# Nanobody swaps at a helical site on a DUF2508 protein

The target is a DUF2508 family protein from *Limosilactobacillus mucosae*. Its site is a helical surface that mixes hydrophobic and charged side chains, and the binder is a nanobody.

Target sequence: MTKELEHQLRLERSRVDKRADELVAFLDIQREHQTVSDAQLSLAETQFMLLETYYVLINRRIKDLKRKRG

Starting nanobody: QVQLQESGGGLVQAGGSLRLSCAASGSSISKMLVGWYRQAPGKLRELVAAINSYGITNYADSVKGRFTISRDNAKNTVYLQMNSLKAEDTAVYYCNANDLDSKNPEEYWGQGTQVTVSS

Structure prediction before any mutation:
Amino acid sequence: MTKELEHQLRLERSRVDKRADELVAFLDIQREHQTVSDAQLSLAETQFMLLETYYVLINRRIKDLKRKRG
Amino acid sequence: QVQLQESGGGLVQAGGSLRLSCAASGSSISKMLVGWYRQAPGKLRELVAAINSYGITNYADSVKGRFTISRDNAKNTVYLQMNSLKAEDTAVYYCNANDLDSKNPEEYWGQGTQVTVSS
Repeated sequence: MTKELEHQLRLERSRVDKRADELVAFLDIQREHQTVSDAQLSLAETQFMLLETYYVLINRRIKDLKRKRG
Repeated sequence: QVQLQESGGGLVQAGGSLRLSCAASGSSISKMLVGWYRQAPGKLRELVAAINSYGITNYADSVKGRFTISRDNAKNTVYLQMNSLKAEDTAVYYCNANDLDSKNPEEYWGQGTQVTVSS
């Protein structure tokens, strides 16, 4: 039950981390030589902050489940 | 690795202003998601404002237009400018930083600084 929830949270964290890494790679390229519109760049930067926030919350949920078992 | 030290809290009259500082030591927080949280007695800790490495900010609705988060990477410091303070802003304010390194994600908290707004 909590073991299954932790497993699902770890899977979701991995998916978010992969998406964030891909977006950082895109943003790094755009920072060196911008090819997309300013609007697209701003939206991608905002998208990255949303991924960061979600990642933080997933980590807090995982830590909460582990603290209760320990 | 990272130690966060808040400063700038205190007692202020309603309508007044304070500027909180969160100075980091140990390692740079320039690539981290940094936020200010607050906790009033008997309440849960809530997010007030956050800023990421690209300078994108997010604010709680209750502070929009009154508070501004900013960062100075050269000083390894994040600020919260609080204007038009209200009694409901009374709380302990905490600095939070998240290193989203996929191998070893780390979350850091400061010890907190008290803000008290008298009416």

All structures and effects on binding come from computational prediction, and none is measured. Residues are numbered sequentially along each chain, without an antibody numbering scheme.

Initially, the nanobody's CDR2 loop covers target Leu27, Glu45, Thr46, Phe48, Met49 and Glu52, with Leu33 of CDR1 alongside. CDR3 lies against target Glu52, Tyr55, Val56, Asn59 and Arg60, and framework Tyr37 hydrogen-bonds to that arginine. Each mutant is made from the best design so far and compared with it.

## CDR2 and CDR3 at opposite ends of the site

The nanobody swap Asn52Tyr leaves predicted binding essentially unchanged and is not kept. Asparagine hydrogen-bonds to target Glu52, whereas tyrosine rests against it and bonds to target Thr53. Binder Ser53 picks up hydrogen bonding to Glu52, which may compensate.

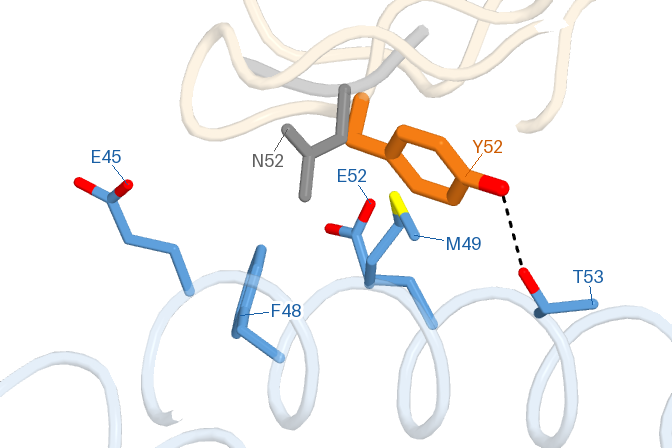
Asn52Tyr, with the old side chain in gray, the new one in orange, and target residues including Met49, Glu52 and Thr53 in blue. The close-ups each come from a single predicted structure, whose polar contacts are dashed; the description keeps to bonds found in a majority of the models.

Pro105Tyr, in CDR3, improves predicted binding and is carried forward. Both residues lie against target Asn59, so no new partner explains the gain. The aromatic ring may simply cover this surface better than proline does.

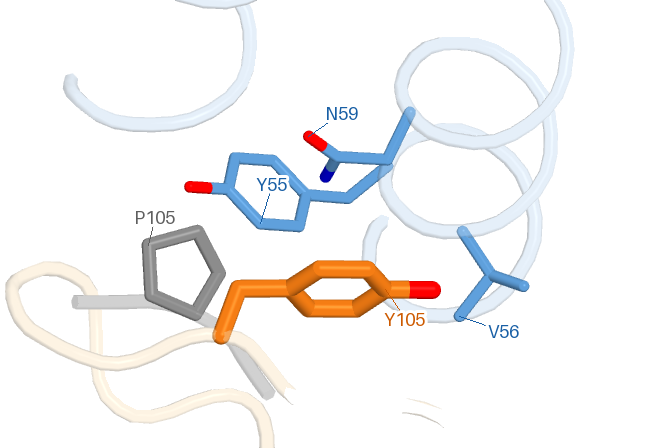
Pro105Tyr beside target Tyr55, Val56 and Asn59.

With Tyr54Arg, predicted binding is improved, and this mutant becomes the best design so far. The tyrosine it replaces contacts only target Phe48. Arginine keeps that contact, reaches target Val24 and Leu27, and forms salt bridges with Asp28 and Glu45. Its long stem and positive tip appear to suit a hydrophobic patch bordered by acids, despite the nearby positive charge of target Arg31.

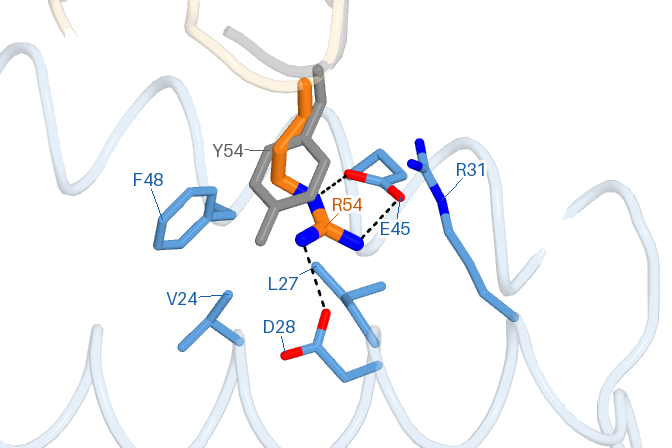
Tyr54Arg among target Val24, Leu27, Asp28, Arg31, Glu45 and Phe48.

Asn52Met greatly reduces predicted binding. Methionine cannot reproduce the asparagine's hydrogen bond to target Glu52, and the mutant has no reliable modelled placement from which to read new contacts. Since tyrosine is tolerated here, the loss of a polar group is a likelier cause than added size.

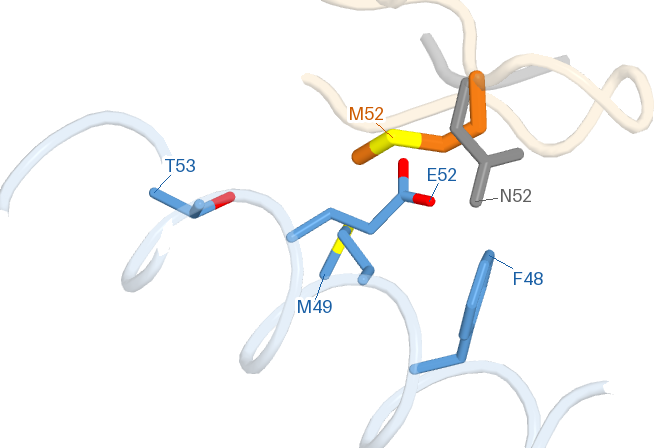
Asn52Met near target Phe48, Met49, Glu52 and Thr53.

Combining Arg54Leu, Asn98Leu and Tyr105Ala sharply reduces predicted binding. The swaps remove the charge that pairs with target Asp28 and Glu45, the amide beside Val56, and the ring that now rests on Tyr55 and Asn59. The resulting complex is too uncertain to interpret, and no single swap can be blamed.

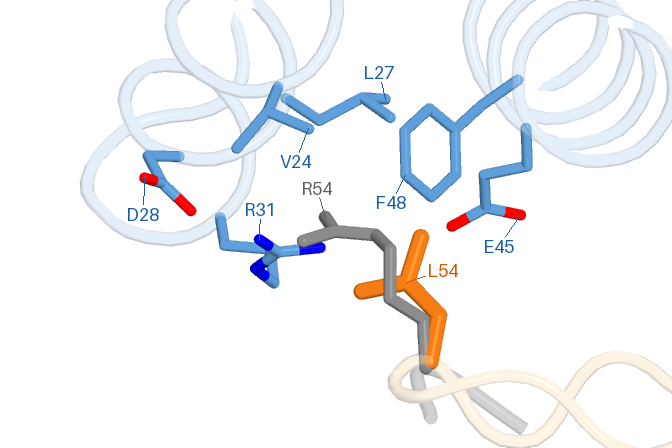
Arg54Leu, one of the combined swaps, with target Leu27, Asp28, Glu45 and Phe48.

Predicted binding is about the same with Ile56Trp, so isoleucine stays. Tryptophan keeps the contacts with target Glu45 and Met49 and extends to Leu27 and Phe48. Binder Arg54, however, loses its own contact with Leu27 and Phe48 and its salt bridge to Glu45. The large ring seems to take over surface that is already covered.

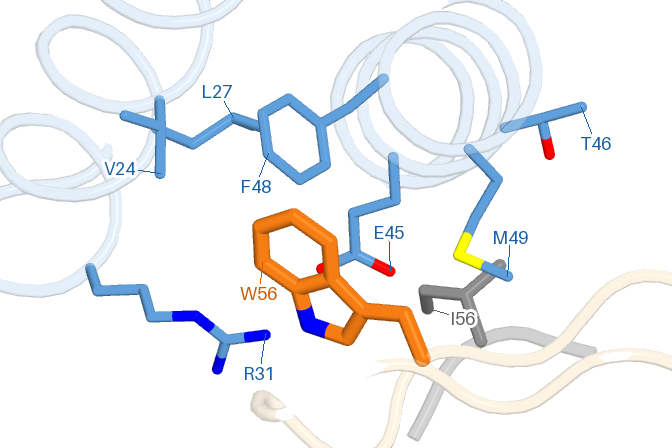
Ile56Trp with target Leu27, Glu45, Phe48 and Met49.

Tyr105His reduces predicted binding. Where tyrosine lies against target Tyr55 and Asn59, histidine hydrogen-bonds to both, touches target Arg13 and makes a backbone hydrogen bond with Lys63. These added contacts do not explain the loss. A larger, less polar ring may be worth more here than hydrogen bonds that must compete with water.

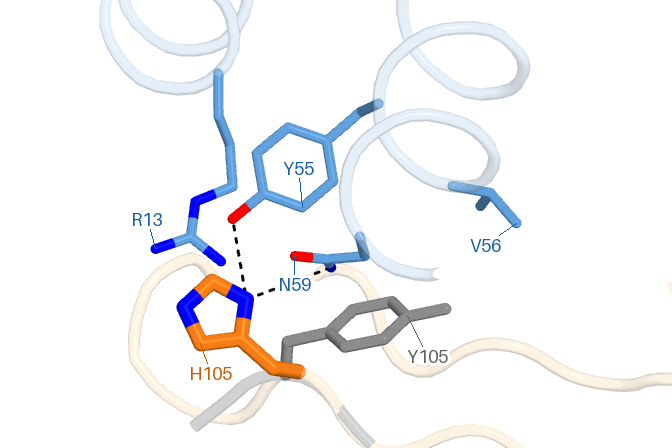
Tyr105His beside target Arg13, Tyr55, Val56 and Asn59.

Arg54Met has little effect on predicted binding and is not adopted. Methionine gives up the salt bridges to target Asp28 and Glu45, but still covers Leu27 and Phe48 and meets Arg31 through packing and a backbone hydrogen bond. Elsewhere, binder Asn96 loses its hydrogen bond to target Arg60. A positive charge at position 54 thus appears dispensable if a long, flexible chain covers the patch.

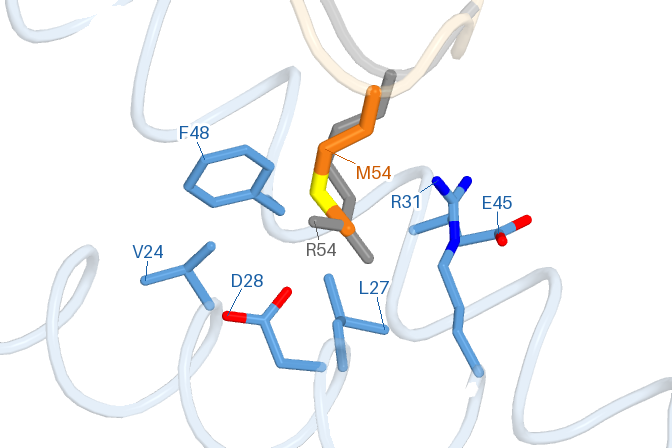
Arg54Met among target Leu27, Asp28, Arg31, Glu45 and Phe48.

## Target Val56, Met49 and the flanking patches

In the Asn98Met mutant, predicted binding is reduced. Methionine sits against target Val56 just as asparagine does, while binder Leu33 loses contact with target Glu52. A hydrophobic partner might seem to suit valine, but the longer chain may disturb the neighboring fit.

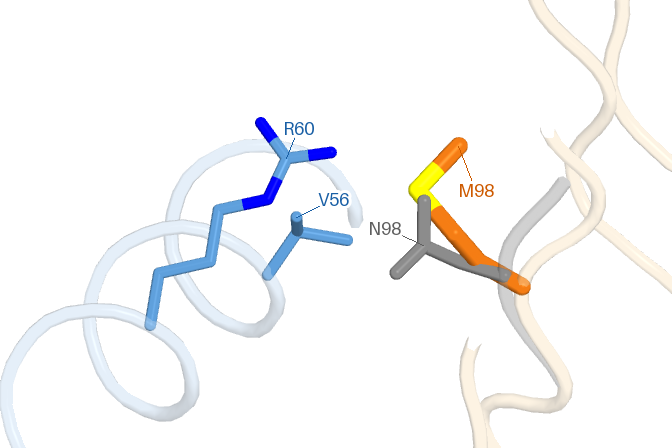
Asn98Met next to target Val56 and Arg60.

Together, Ile56Leu, Ser102Thr and Tyr105Ala reduce predicted binding. Leucine preserves the contacts with target Glu45 and Met49, and binder residue 102 remains at the fringe, near target Asp17. Alanine retains target Tyr55 but no longer reaches Asn59. Loss of the ring is a plausible cause, although this mutant does not isolate it.

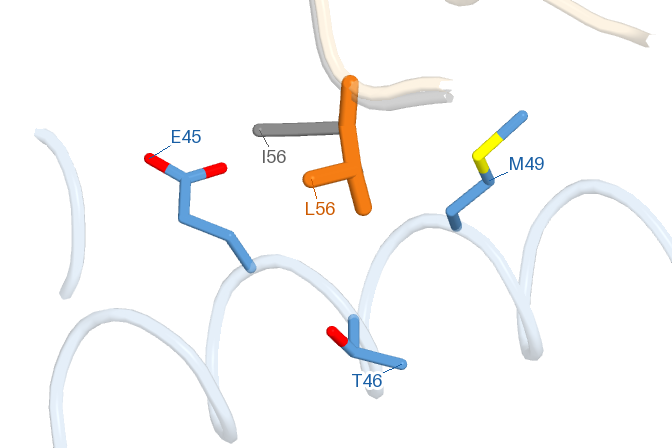
Ile56Leu, one of the combined swaps, with target Glu45, Thr46 and Met49.

Arg54Asn brings a large reduction in predicted binding. The short amide only grazes target Arg31 and Phe48, forfeiting both the salt bridges and the packing across Val24, Leu27 and Phe48. Given that neutral methionine is tolerated, the missing reach and hydrophobic surface probably matter more than charge alone.

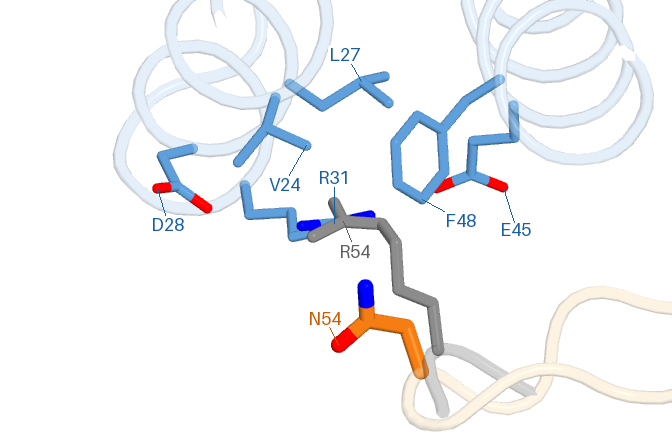
Arg54Asn with target Val24, Leu27, Arg31 and Phe48.

Predicted binding is effectively unchanged by Thr57Ser, and threonine is retained. Either residue makes only glancing contact with target Met49, so the methyl group that distinguishes them probably does little at the interface.

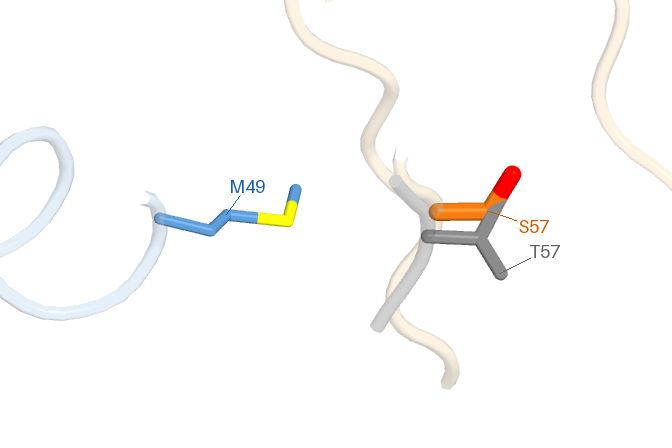
Thr57Ser near target Met49.

Tyr105Trp also leaves predicted binding about level, and tyrosine stays. Tryptophan keeps target Asn59 and trades Tyr55 for Arg60 and Lys63. This fits a position that accepts a large aromatic ring without requiring one exact set of partners.

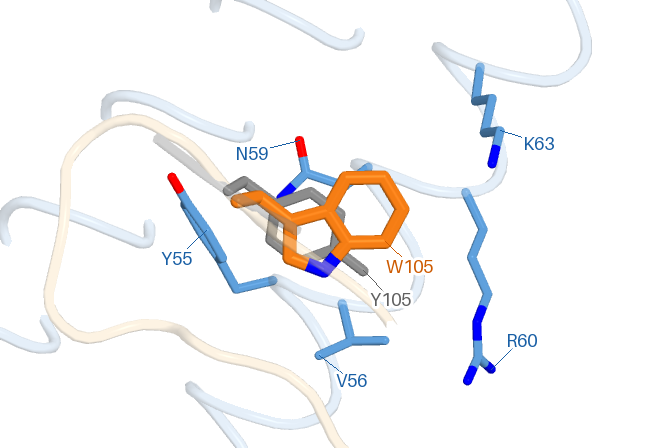
Tyr105Trp among target Tyr55, Asn59, Arg60 and Lys63.

With Asn52Asp, Arg54Lys and Tyr105Phe, predicted binding is greatly reduced. Aspartate replaces the hydrogen bond to target Glu52 with a close approach of negative charges. Lysine keeps target Val24 and the Asp28 salt bridge but loses Leu27, Phe48 and Glu45, while phenylalanine keeps target Asn59 but loses Tyr55. Repulsion and thinner packing may both contribute, and their effects cannot be separated.

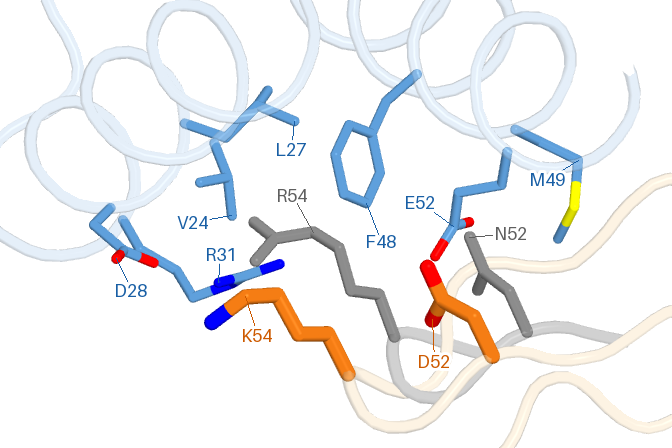
Arg54Lys and Asn52Asp with target Val24, Asp28, Arg31, Met49 and Glu52.

Asn98Tyr reduces predicted binding. Tyrosine maintains contact with target Val56 and adds a hydrogen bond to Asn59, but binder Glu107 loses its packing against target Arg60. As with methionine, a bulkier residue at position 98 appears to come at the expense of a contact elsewhere.

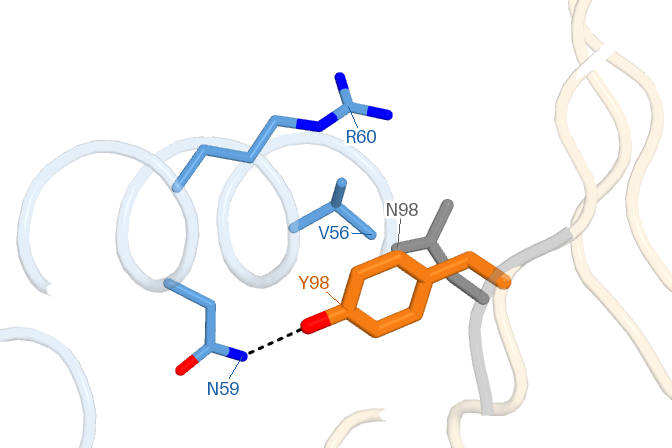
Asn98Tyr beside target Val56, Asn59 and Arg60.

The mutant carrying Arg54Lys, Asn96Phe and Ser102Arg shows strongly reduced predicted binding. It shortens the side chain that bridges target Asp28 and Glu45, removes the amide bonded to target Arg60, and puts a large cation where serine only skims Asp17 and Tyr55. The nanobody cannot be placed with confidence, so the cause remains unresolved.

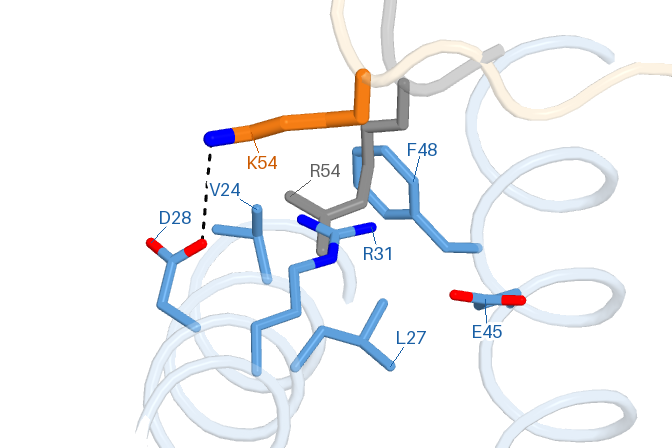
Arg54Lys, one of the combined swaps, with target Leu27, Asp28, Glu45 and Phe48.

## CDR2 along target Phe48, Met49 and Leu50

Ile51Leu, Ile56Val and Asn58Leu together improve predicted binding, and all three enter the best design so far. Binder residue 51 stays marginal to target Met49, and valine retains Glu45 and Met49. Leucine at 58 keeps target Met49 and adds Leu50, while binder Leu33 and Asn52 also close onto Met49. Better burial of this hydrophobic patch is a reasonable explanation, though none of the swaps is tested alone.

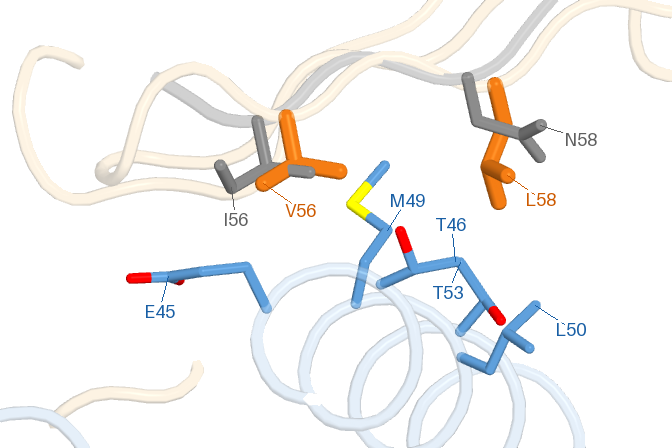
Ile56Val and Asn58Leu with target Glu45, Thr46, Met49, Leu50 and Thr53.

For Leu51Tyr, Leu58Phe and Asn98Ser combined, predicted binding is greatly reduced. Tyrosine remains peripheral, phenylalanine holds target Met49 but loses Leu50, and serine scarcely reaches Val56. Binder Leu33 and Asn52 also withdraw from Met49. Packing appears to loosen in several places, with no one swap clearly responsible.

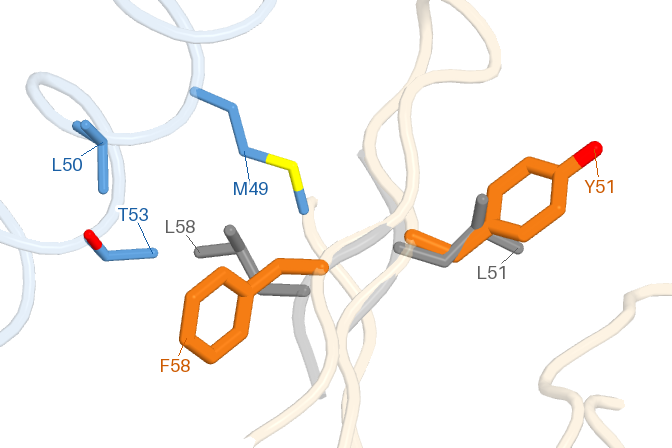
Leu58Phe and Leu51Tyr near target Met49, Leu50 and Thr53.

Arg54Leu on its own sharply reduces predicted binding. Arginine lies across target Leu27, Glu45 and Phe48 and pairs with Asp28 and Glu45, whereas leucine contacts only Phe48. Set beside the earlier methionine result, this suggests that hydrophobicity is insufficient when the side chain is shorter and branched.

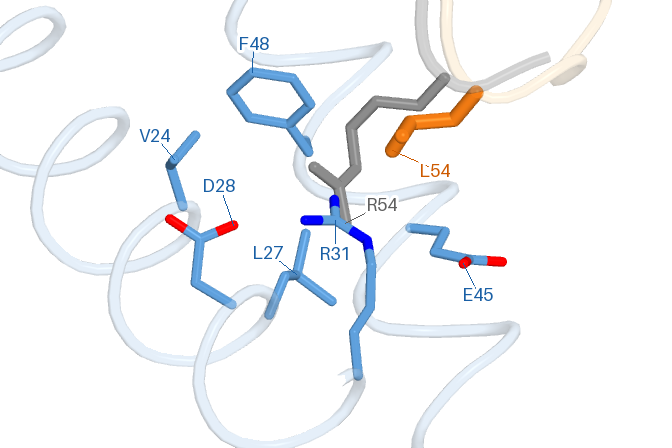
Arg54Leu among target Leu27, Asp28, Arg31, Glu45 and Phe48.

## The whole interface

The best design overall carries Ile51Leu, Tyr54Arg, Ile56Val, Asn58Leu and Pro105Tyr. Its predicted binding is greatly improved over the start, and its interface is modelled with confidence.

Final nanobody: QVQLQESGGGLVQAGGSLRLSCAASGSSISKMLVGWYRQAPGKLRELVAALNSRGVTLYADSVKGRFTISRDNAKNTVYLQMNSLKAEDTAVYYCNANDLDSKNYEEYWGQGTQVTVSS

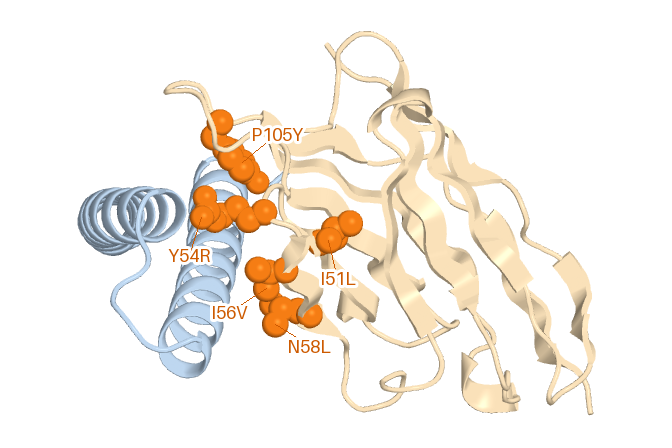
The final complex, with the target in pale blue, the nanobody in pale orange and the side chains that differ from the start as orange spheres.

In CDR2, the predictions favor a long, flexible side chain at binder position 54 that covers target Leu27 and Phe48. Arginine also pairs with the neighboring acids, but methionine does about as well. Position 52 suits a hydrogen-bonding residue, asparagine or tyrosine, near target Glu52 and Thr53. Aliphatic residues at 56 and 58, favored as a set with binder Leu51, cover the patch at target Met49 and Leu50.

In CDR3, the predictions favor tyrosine or tryptophan at 105, against target Asn59, and the compact asparagine at 98, against target Val56. Binder Leu33 and Leu100 supply further packing, while Tyr37 and Glu107 hold target Arg60 by a hydrogen bond and a salt bridge, although no mutant tests these residues.

The choices to avoid, judged by single swaps, are asparagine or leucine at 54, methionine at 52, methionine or tyrosine at 98, and proline or histidine at 105. An acid facing target Glu52 is also suspect, on the evidence of a combined mutant only. Across the site, the predictions tend to favor covering the target's hydrophobic patches while preserving neighboring contacts, and extra hydrogen bonds alone do not ensure a gain.